# Reading a minibinder's interface with a Ruegeria phasin domain

The starting design is a 93-residue helical minibinder, modelled with its second and fourth helices against a helical stretch of its target, a phasin domain-containing protein from Ruegeria. All structures and binding outcomes here are predictions, with no affinity measurements behind them.

Target: MPTKSAKPEIQEALTDALKSMRGVMSMNPVVAPQIEQFWKAQDHLLSEAEEYSRLWFKRRHEATRTALQTARETTTGDNPDPAKTMQAVADWQRHSIERMVEDAREWFEMVSRCAKHVSETEADAIGESMEAASKAAGKSKS

Starting binder: SKIIELIEKIGDAKSEIDLLELLLELSEEVSEEIANLSAEEIESLKKEFVKAWDEAIKKLPKKSSPFLRMVLSENYEDMRDYFMFKIDIKELQ

Modelled complex:
Amino acid sequence: MPTKSAKPEIQEALTDALKSMRGVMSMNPVVAPQIEQFWKAQDHLLSEAEEYSRLWFKRRHEATRTALQTARETTTGDNPDPAKTMQAVADWQRHSIERMVEDAREWFEMVSRCAKHVSETEADAIGESMEAASKAAGKSKS
Amino acid sequence: SKIIELIEKIGDAKSEIDLLELLLELSEEVSEEIANLSAEEIESLKKEFVKAWDEAIKKLPKKSSPFLRMVLSENYEDMRDYFMFKIDIKELQ
């Protein structure tokens, strides 16, 4: 089972991006809607990351729980059929592969949702900035 | 920190069953402890976690059964990175 994948490196890049977004401080009125949408996007990204982390650890808890059960079944003094031992390990490995497939699927879906949300947020911010600029150019303020 | 104590015990585990029991307990403690940390506690945990993890990894037996190696490959090798990810999320909140 390969332990190296693109997901840990992409995970680190997402975390670094979130930390960088937190450092943005300068504003003017034309870009204020973009900053508001930026913080909304950050909140969404953090929520997605938090849920992915929760599910990842939940799957590892299940992996460990069932591994312990398998180890107890195959190392008791009531030792049995080597074929049953091989079957138990193979069953655990199959579920391990299924969990890793789910890890990858959920990562892709999370990244897709984040990318879509960022694109929609940016479009909204541009529209609001254009409206604010129009108000500043054409309307008196109450 | 309970998480650090568990990691240290994992490095000293004497049997495969004991190691699996400790890994199970670690998986249970990760979310609960991190959720309740202050900023100062997060900073301390990040430093202690990396040190404890790297030391525990050095102590794990090289002659682990094929099954245990499979379990460690899924559960332990990536956990360092995902633990740091979880901490970073909390820090940004």

Binder helix 2 runs from target Arg72 past Leu68 and His61 to Phe57. Binder helix 4 stretches from target Val89 and Trp92 across Arg60 and Trp56 to Leu46. Each variant is made from the current lead, initially this design, and compared with it. Mutations always refer to the binder.

## Helix 2 and the far end of helix 4

Problem: Glu77 has no steady target contact, and Lys86 rests on target Phe57. Choose one label for E77P with K86Q: beneficial, detrimental or neutral.

Solution: Detrimental, by a large predicted margin. Pro77 also lacks a steady contact, while Gln86 only grazes target Ser53. Proline cannot donate a backbone hydrogen bond and may distort helix 4, though the two effects cannot be separated.

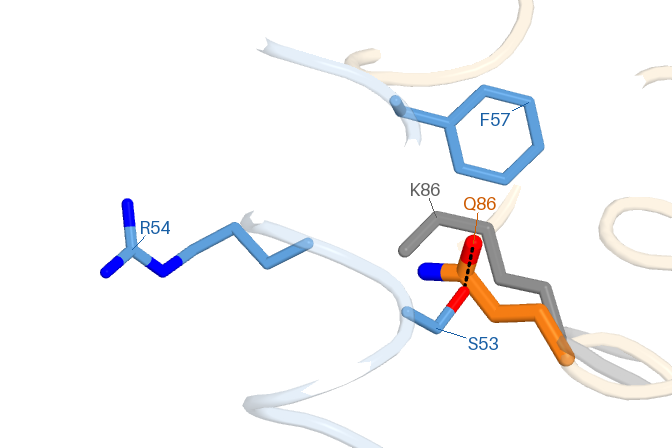
K86Q near target Ser53, Arg54 and Phe57, with the old side chain gray, the new one orange and target residues blue. Only one of the repeated predictions is pictured each time, with dashes for its possible hydrogen bonds; the text counts only contacts that most of the models share.

Problem: Glu21 touches target Leu68 and forms a salt bridge with Arg72; Ser27 touches target His61. Is E21I with S27D harmful or helpful?

Solution: Very harmful, apparently: the prediction finds no reliable placement. Isoleucine cannot pair with arginine, and aspartate may fit poorly beside the histidine.

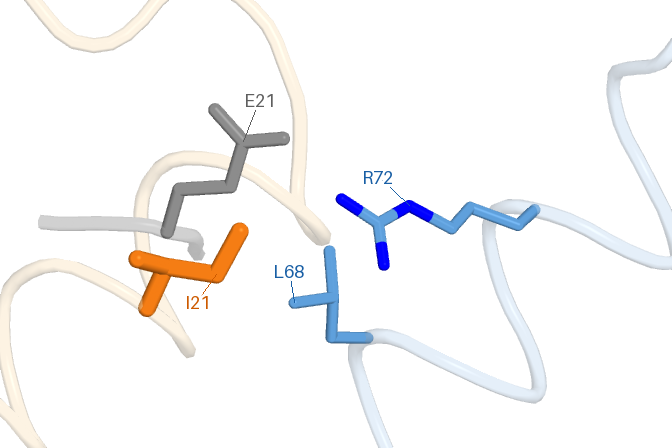
E21I, overlaid on the earlier pose, near target Leu68 and Arg72.

Problem: Leu20 lies against target Ala67 and Leu68, while Ser73 has no steady partner. Can you tell whether L20E with S73A improves affinity?

Solution: No, predicted affinity drops sharply, and the binder's position becomes uncertain. Pressing a charge against a nonpolar patch is a plausible cause.

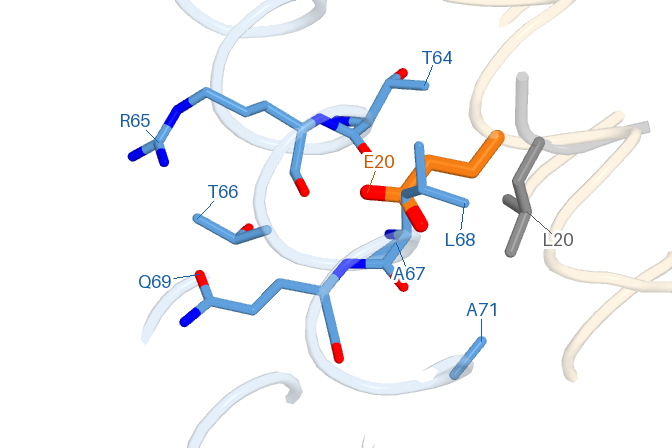
L20E, overlaid on the earlier pose, near target Thr64, Ala67 and Leu68.

Problem: Ile17 contacts target Leu68, Ala71 and Arg72; Phe83 just brushes target Phe57. Does I17L with F83E strengthen binding?

Solution: No, modelled binding gets much weaker, with no dependable pose. Leucine keeps the hydrophobicity but changes the branching. Replacing phenylalanine with a charge is more drastic and might disturb the binder's own fold.

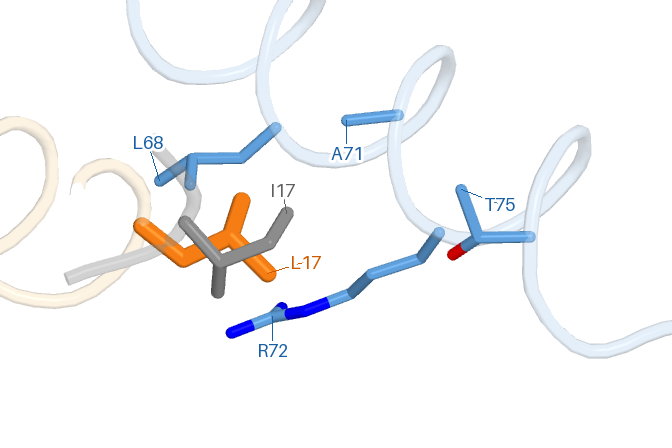
I17L near target Leu68, Ala71 and Arg72.

## Helix 4 around target Trp92

Problem: Glu21 pairs with target Arg72, and Phe67 nestles among target Ala67, Thr70, Val89 and Trp92. Compared with the current lead, has binding improved with E21V and F67N?

Solution: No, predicted binding has declined steeply, and no clear pose emerges. Valine cannot form the salt bridge, and small, polar asparagine probably covers the ring's largely nonpolar site poorly.

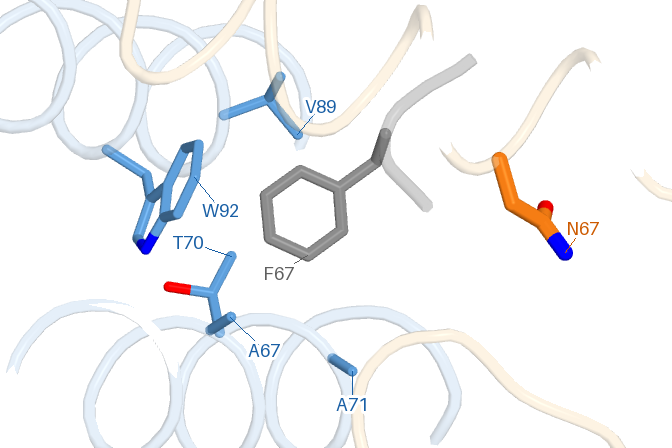
F67N, overlaid on the earlier pose, near target Ala67, Val89 and Trp92.

Problem: Phe67 occupies that same site, and Met70 touches target Trp92 and Gln93. If the binder carried F67R and M70F, would binding get stronger?

Solution: No, it is expected to weaken greatly. Arg67 reaches only target Ala71, and Phe70 keeps Trp92 but loses Gln93. Charged arginine seems a poor substitute for the ring, although the stiffer residue at 70 may contribute.

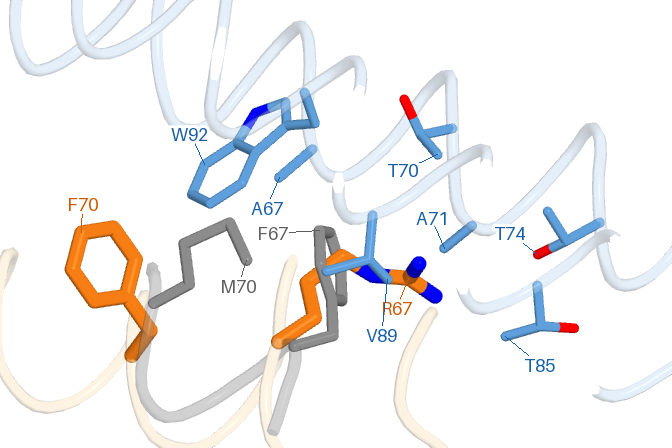
F67R and M70F near target Ala71, Val89 and Trp92.

Problem: Ser31 has no steady partner. Glu74 forms salt bridges with target Arg60 and Arg99, hydrogen-bonds to Ser96 and touches Met100. Is S31E with E74D beneficial, detrimental or neutral?

Solution: Beneficial in the prediction, so this variant becomes the current lead. Glu31 meets target Phe57, and binder Ser27 replaces Glu28 in hydrogen-bonding to target His61. Asp74 gives up the old contacts and touches target Lys4. The shorter acid may let helix 4 settle differently, but the contacts do not readily explain the gain.

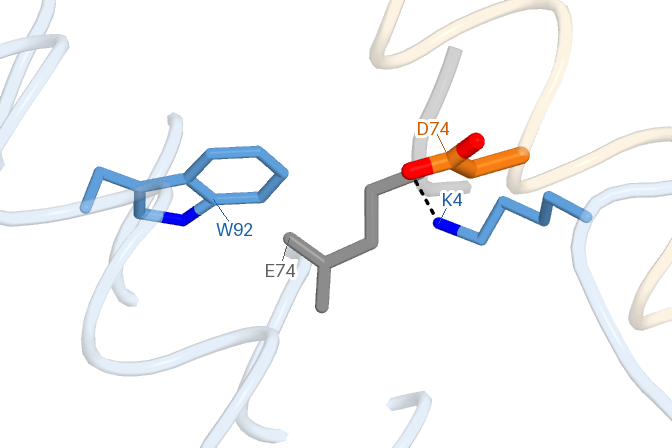
E74D near target Lys4 and Trp92, with the old binder overlaid on the new pose.

Problem: Phe67 still contacts target Ala67, Thr70, Val89 and Trp92; Phe85 now touches target Gln11, Tyr52 and Ser53. Is F67Y with F85M harmful or helpful?

Solution: Helpful, apparently: predicted binding improves, and the current lead takes on both mutations. Tyr67 lies against target Ala88 and Val89, Met85 meets target Tyr52, Ser53 and Trp56, and binder Asp74 gains a hydrogen bond to target Trp92. Tyrosine preserves the ring, while flexible methionine may mould to its aromatic neighbours. Neither can be credited alone.

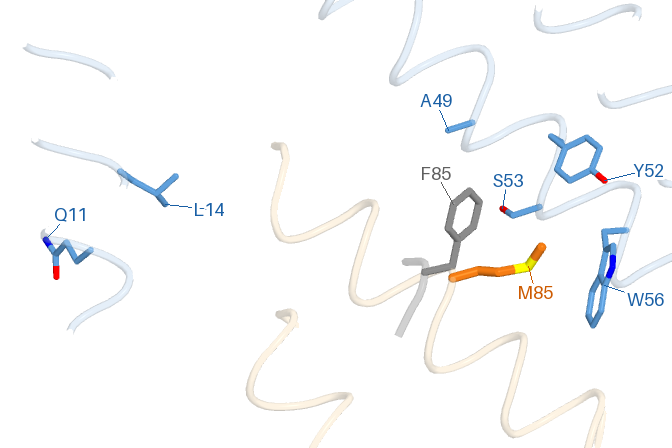
F85M near target Tyr52, Ser53 and Trp56.

## The ends of the interface

Problem: Ile17 touches target Leu68, Ala71 and Arg72, while Leu92, at the opposite end, meets target Leu46. Would you say I17V with L92N improves affinity?

Solution: No, computed affinity drops. Val17 loses Leu68, and Asn92 trades the leucine contact for a backbone hydrogen bond with target Gln42. That exposed bond may not repay the lost hydrophobic contact.

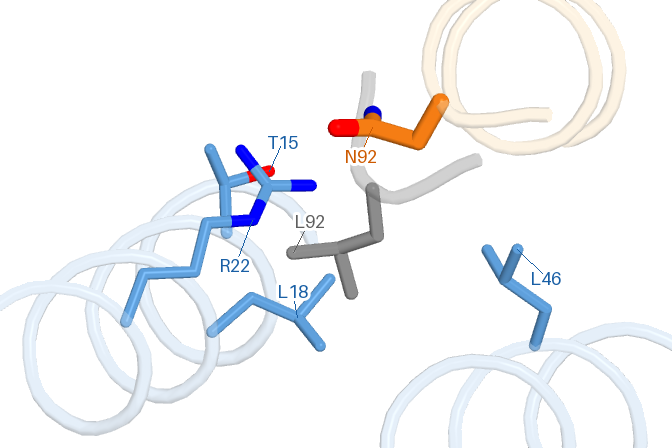
L92N near target Leu18, Arg22 and Leu46.

Problem: Ile17 has the same partners, and Met79 rests on target Phe57. Does I17V with M79I strengthen binding?

Solution: No, predicted binding stays about the same, and the current lead is kept. Val17 retains target Ala71 and Arg72, and Ile79 still touches Phe57. Both conservative swaps seem tolerated, which points toward L92N as the previous variant's problem.

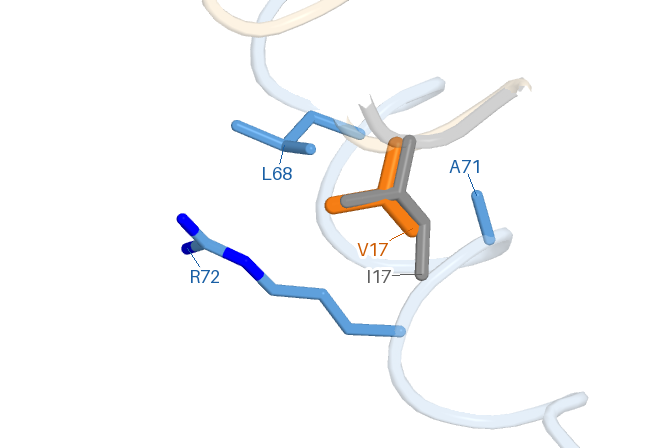
I17V near target Leu68, Ala71 and Arg72.

Problem: Ser27 touches target Phe57 and hydrogen-bonds to His61; Leu92 meets target Leu46. Against the current lead, is binding improved by S27M with L92N?

Solution: No, modelled binding has declined severely, leaving the placement unresolved. Methionine lacks serine's hydroxyl and may crowd the site, adding to the suspected cost of Asn92.

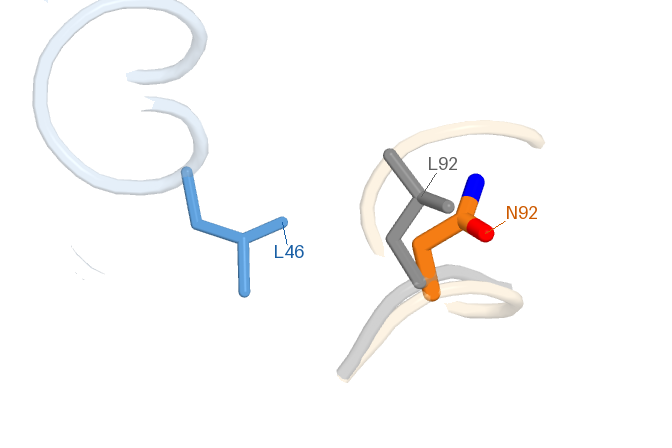
L92N, overlaid on the earlier pose, near target Leu46.

## The middle of the interface

Problem: Lys14, in a loop, has no steady partner, and Asn75 hydrogen-bonds to target Thr64. With K14N and N75S, would binding get stronger?

Solution: No, it is predicted to weaken greatly. The binder adopts a different pose, with Ser75 skimming target Ile97, Met100 and Val101 and Asn14 still unengaged. Serine may be too short for a bond that helps align the helices.

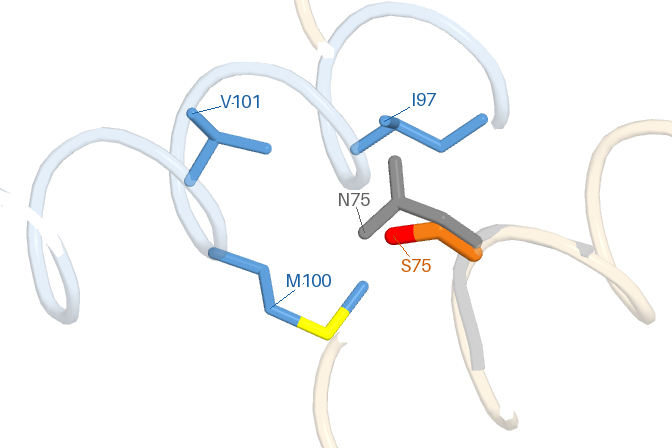
N75S near target Ile97, Met100 and Val101, with the old binder overlaid on the new pose.

Problem: Glu21 touches target Leu68 and pairs with Arg72; Leu24 lies among target His61, Thr64, Arg65 and Leu68. Which label fits E21Y with L24Y: beneficial, detrimental or neutral?

Solution: Detrimental, as computed. Tyr24 adds hydrogen bonds to His61 and Arg65 but loses Leu68, while Tyr21 only grazes Leu68 and has no salt bridge. The new bonds apparently do not offset these losses.

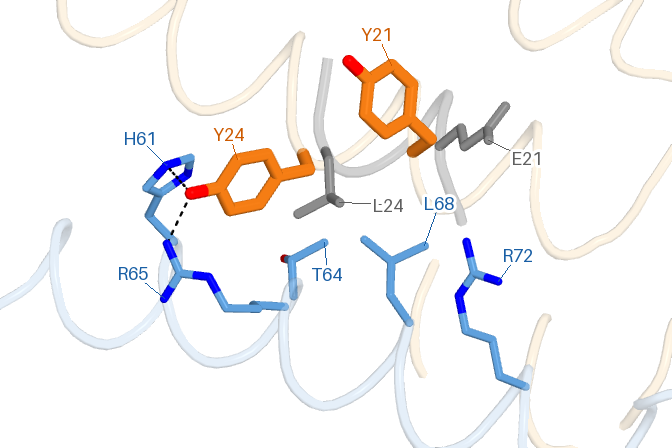
L24Y and E21Y near target His61, Arg65, Leu68 and Arg72.

Problem: Leu23 lightly touches target Thr64. Asp78 lies against target Trp56 and forms a salt bridge with Arg60. Is L23V with D78N harmful or helpful?

Solution: Apparently very harmful to predicted binding. Val23 still brushes Thr64, and Asn78 keeps its neighbours but loses the salt bridge. Helix 2 also sheds contacts with target Ala67, Leu68 and Ala71. The missing charge is a likely cause, though valine could also unsettle helix 2.

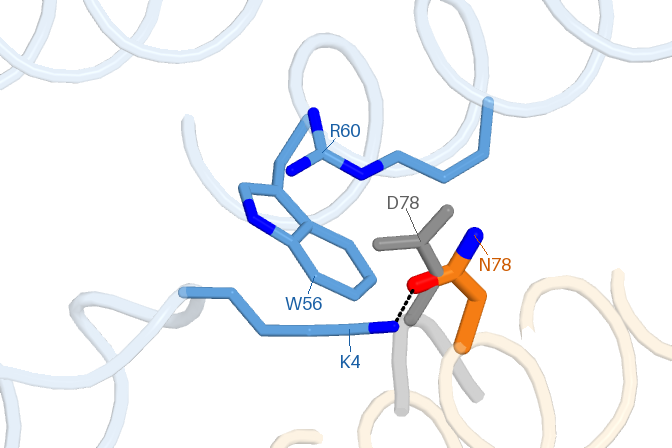
D78N near target Lys4, Trp56 and Arg60.

## Around target Phe57 and Val89

Problem: Ile17 contacts target Leu68, Ala71 and Arg72, and Glu31 touches target Phe57. Can you tell whether I17V with E31S improves affinity?

Solution: No, predicted affinity is steady, so the current lead stays. Val17 again loses only Leu68, and Ser31 still reaches Phe57. Position 31 seems not to need a charge, hinting that E74D mattered more when it arrived with S31E.

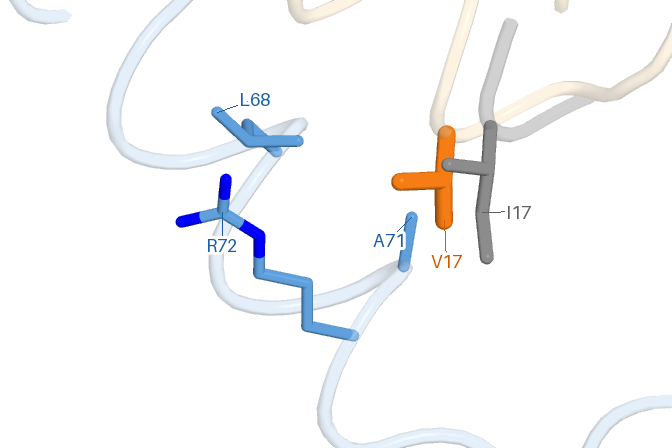
I17V beside target Leu68, Ala71 and Arg72.

Problem: Lys51, in helix 3, has no steady target contact; Tyr67 rests on target Ala88 and Val89. Does K51E with Y67F strengthen binding?

Solution: No, computed binding gets far weaker. The pose shifts, Phe67 meets target Thr70 and Val89, and helix 2 loses contacts. The hydroxyl may help position the ring, but phenylalanine served in earlier leads, and the charge reversal could act indirectly even though Glu51 has no steady partner.

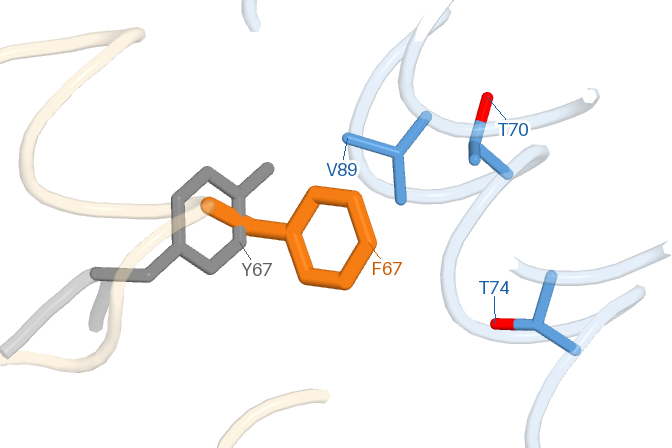
Y67F near target Thr70, Thr74 and Val89, with the old binder overlaid on the new pose.

Problem: Asp78 touches target Trp56 and pairs with Arg60; Tyr82 lies against target Ser53, Trp56 and Phe57. Relative to the current lead, has binding improved with D78L and Y82F?

Solution: No, predicted binding has fallen a long way, and no trustworthy pose remains. Like asparagine, leucine removes the charge facing Arg60, which strengthens the case for that salt bridge. Losing the hydroxyl at 82 may also matter.

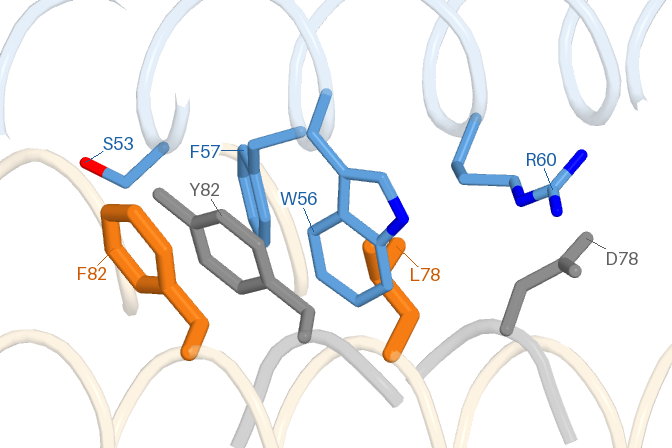
D78L and Y82F near target Ser53, Trp56, Phe57 and Arg60.

Problem: Glu31 touches target Phe57, and Tyr67 contacts target Ala88 and Val89. If the binder carried E31W and Y67M, would binding get stronger?

Solution: No, it is expected to weaken substantially. Trp31 touches target Arg54 and Phe57, Met67 moves to target Thr70 and Trp92, and binder Asp74 loses its hydrogen bond to Trp92. Position 67 may need a ring, although bulk at 31 could share the blame.

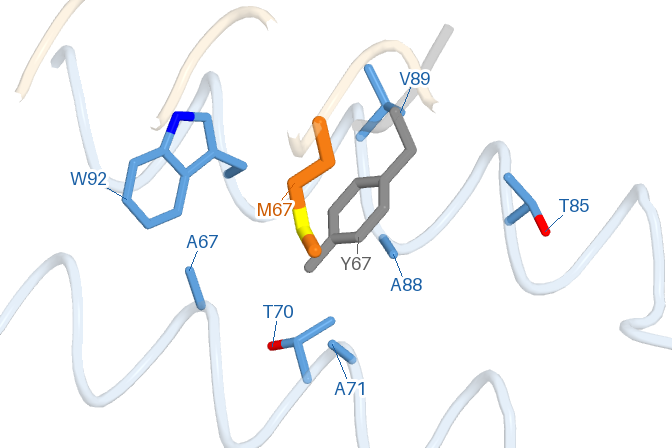
Y67M near target Thr70, Ala88, Val89 and Trp92.

## What the target wants

The best design overall carries S31E, F67Y, E74D and F85M. It is predicted to bind better than the start, with a confidently modelled interface.

Final binder: SKIIELIEKIGDAKSEIDLLELLLELSEEVEEEIANLSAEEIESLKKEFVKAWDEAIKKLPKKSSPYLRMVLSDNYEDMRDYFMMKIDIKELQ

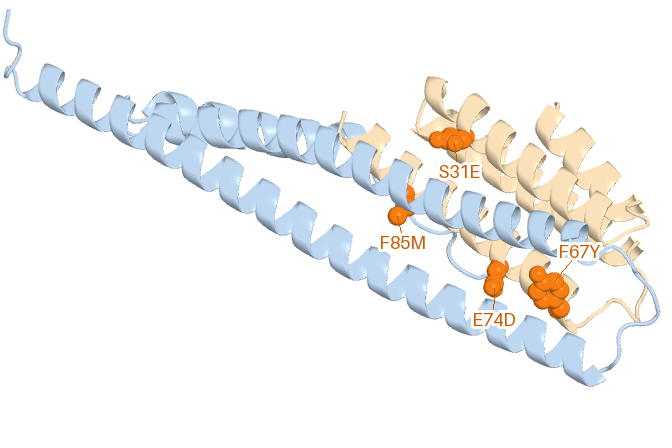
The whole final complex, with the target pale blue, the binder pale orange and side chains that differ from the start as orange spheres.

Because mutations come in pairs, the preferences at individual positions are inferences. On binder helix 2, the predictions favor isoleucine or valine at 17 and leucines at 20 and 24, covering the surface around target Leu68. They also favor Glu21 opposite target Arg72 and small Ser27 beside target His61. Position 31 accepts serine or glutamate.

On binder helix 4, they favor an aromatic ring at 67 near target Val89, with tyrosine in the best design. Asp74 meets target Trp92, Asn75 bonds to target Thr64, and Asp78 supplies the charge for target Arg60. Met79 or Ile79, Tyr82 and Met85 cover the aromatic stretch formed by target Tyr52, Trp56 and Phe57, while Leu92 suits target Leu46.

The predictions argue against proline within helix 4, charged or small polar residues at the hydrophobic contacts, and removing the acids at 21 and 78. Extra hydrogen bonds alone do not appear to make up for lost hydrophobic packing or a broken salt bridge.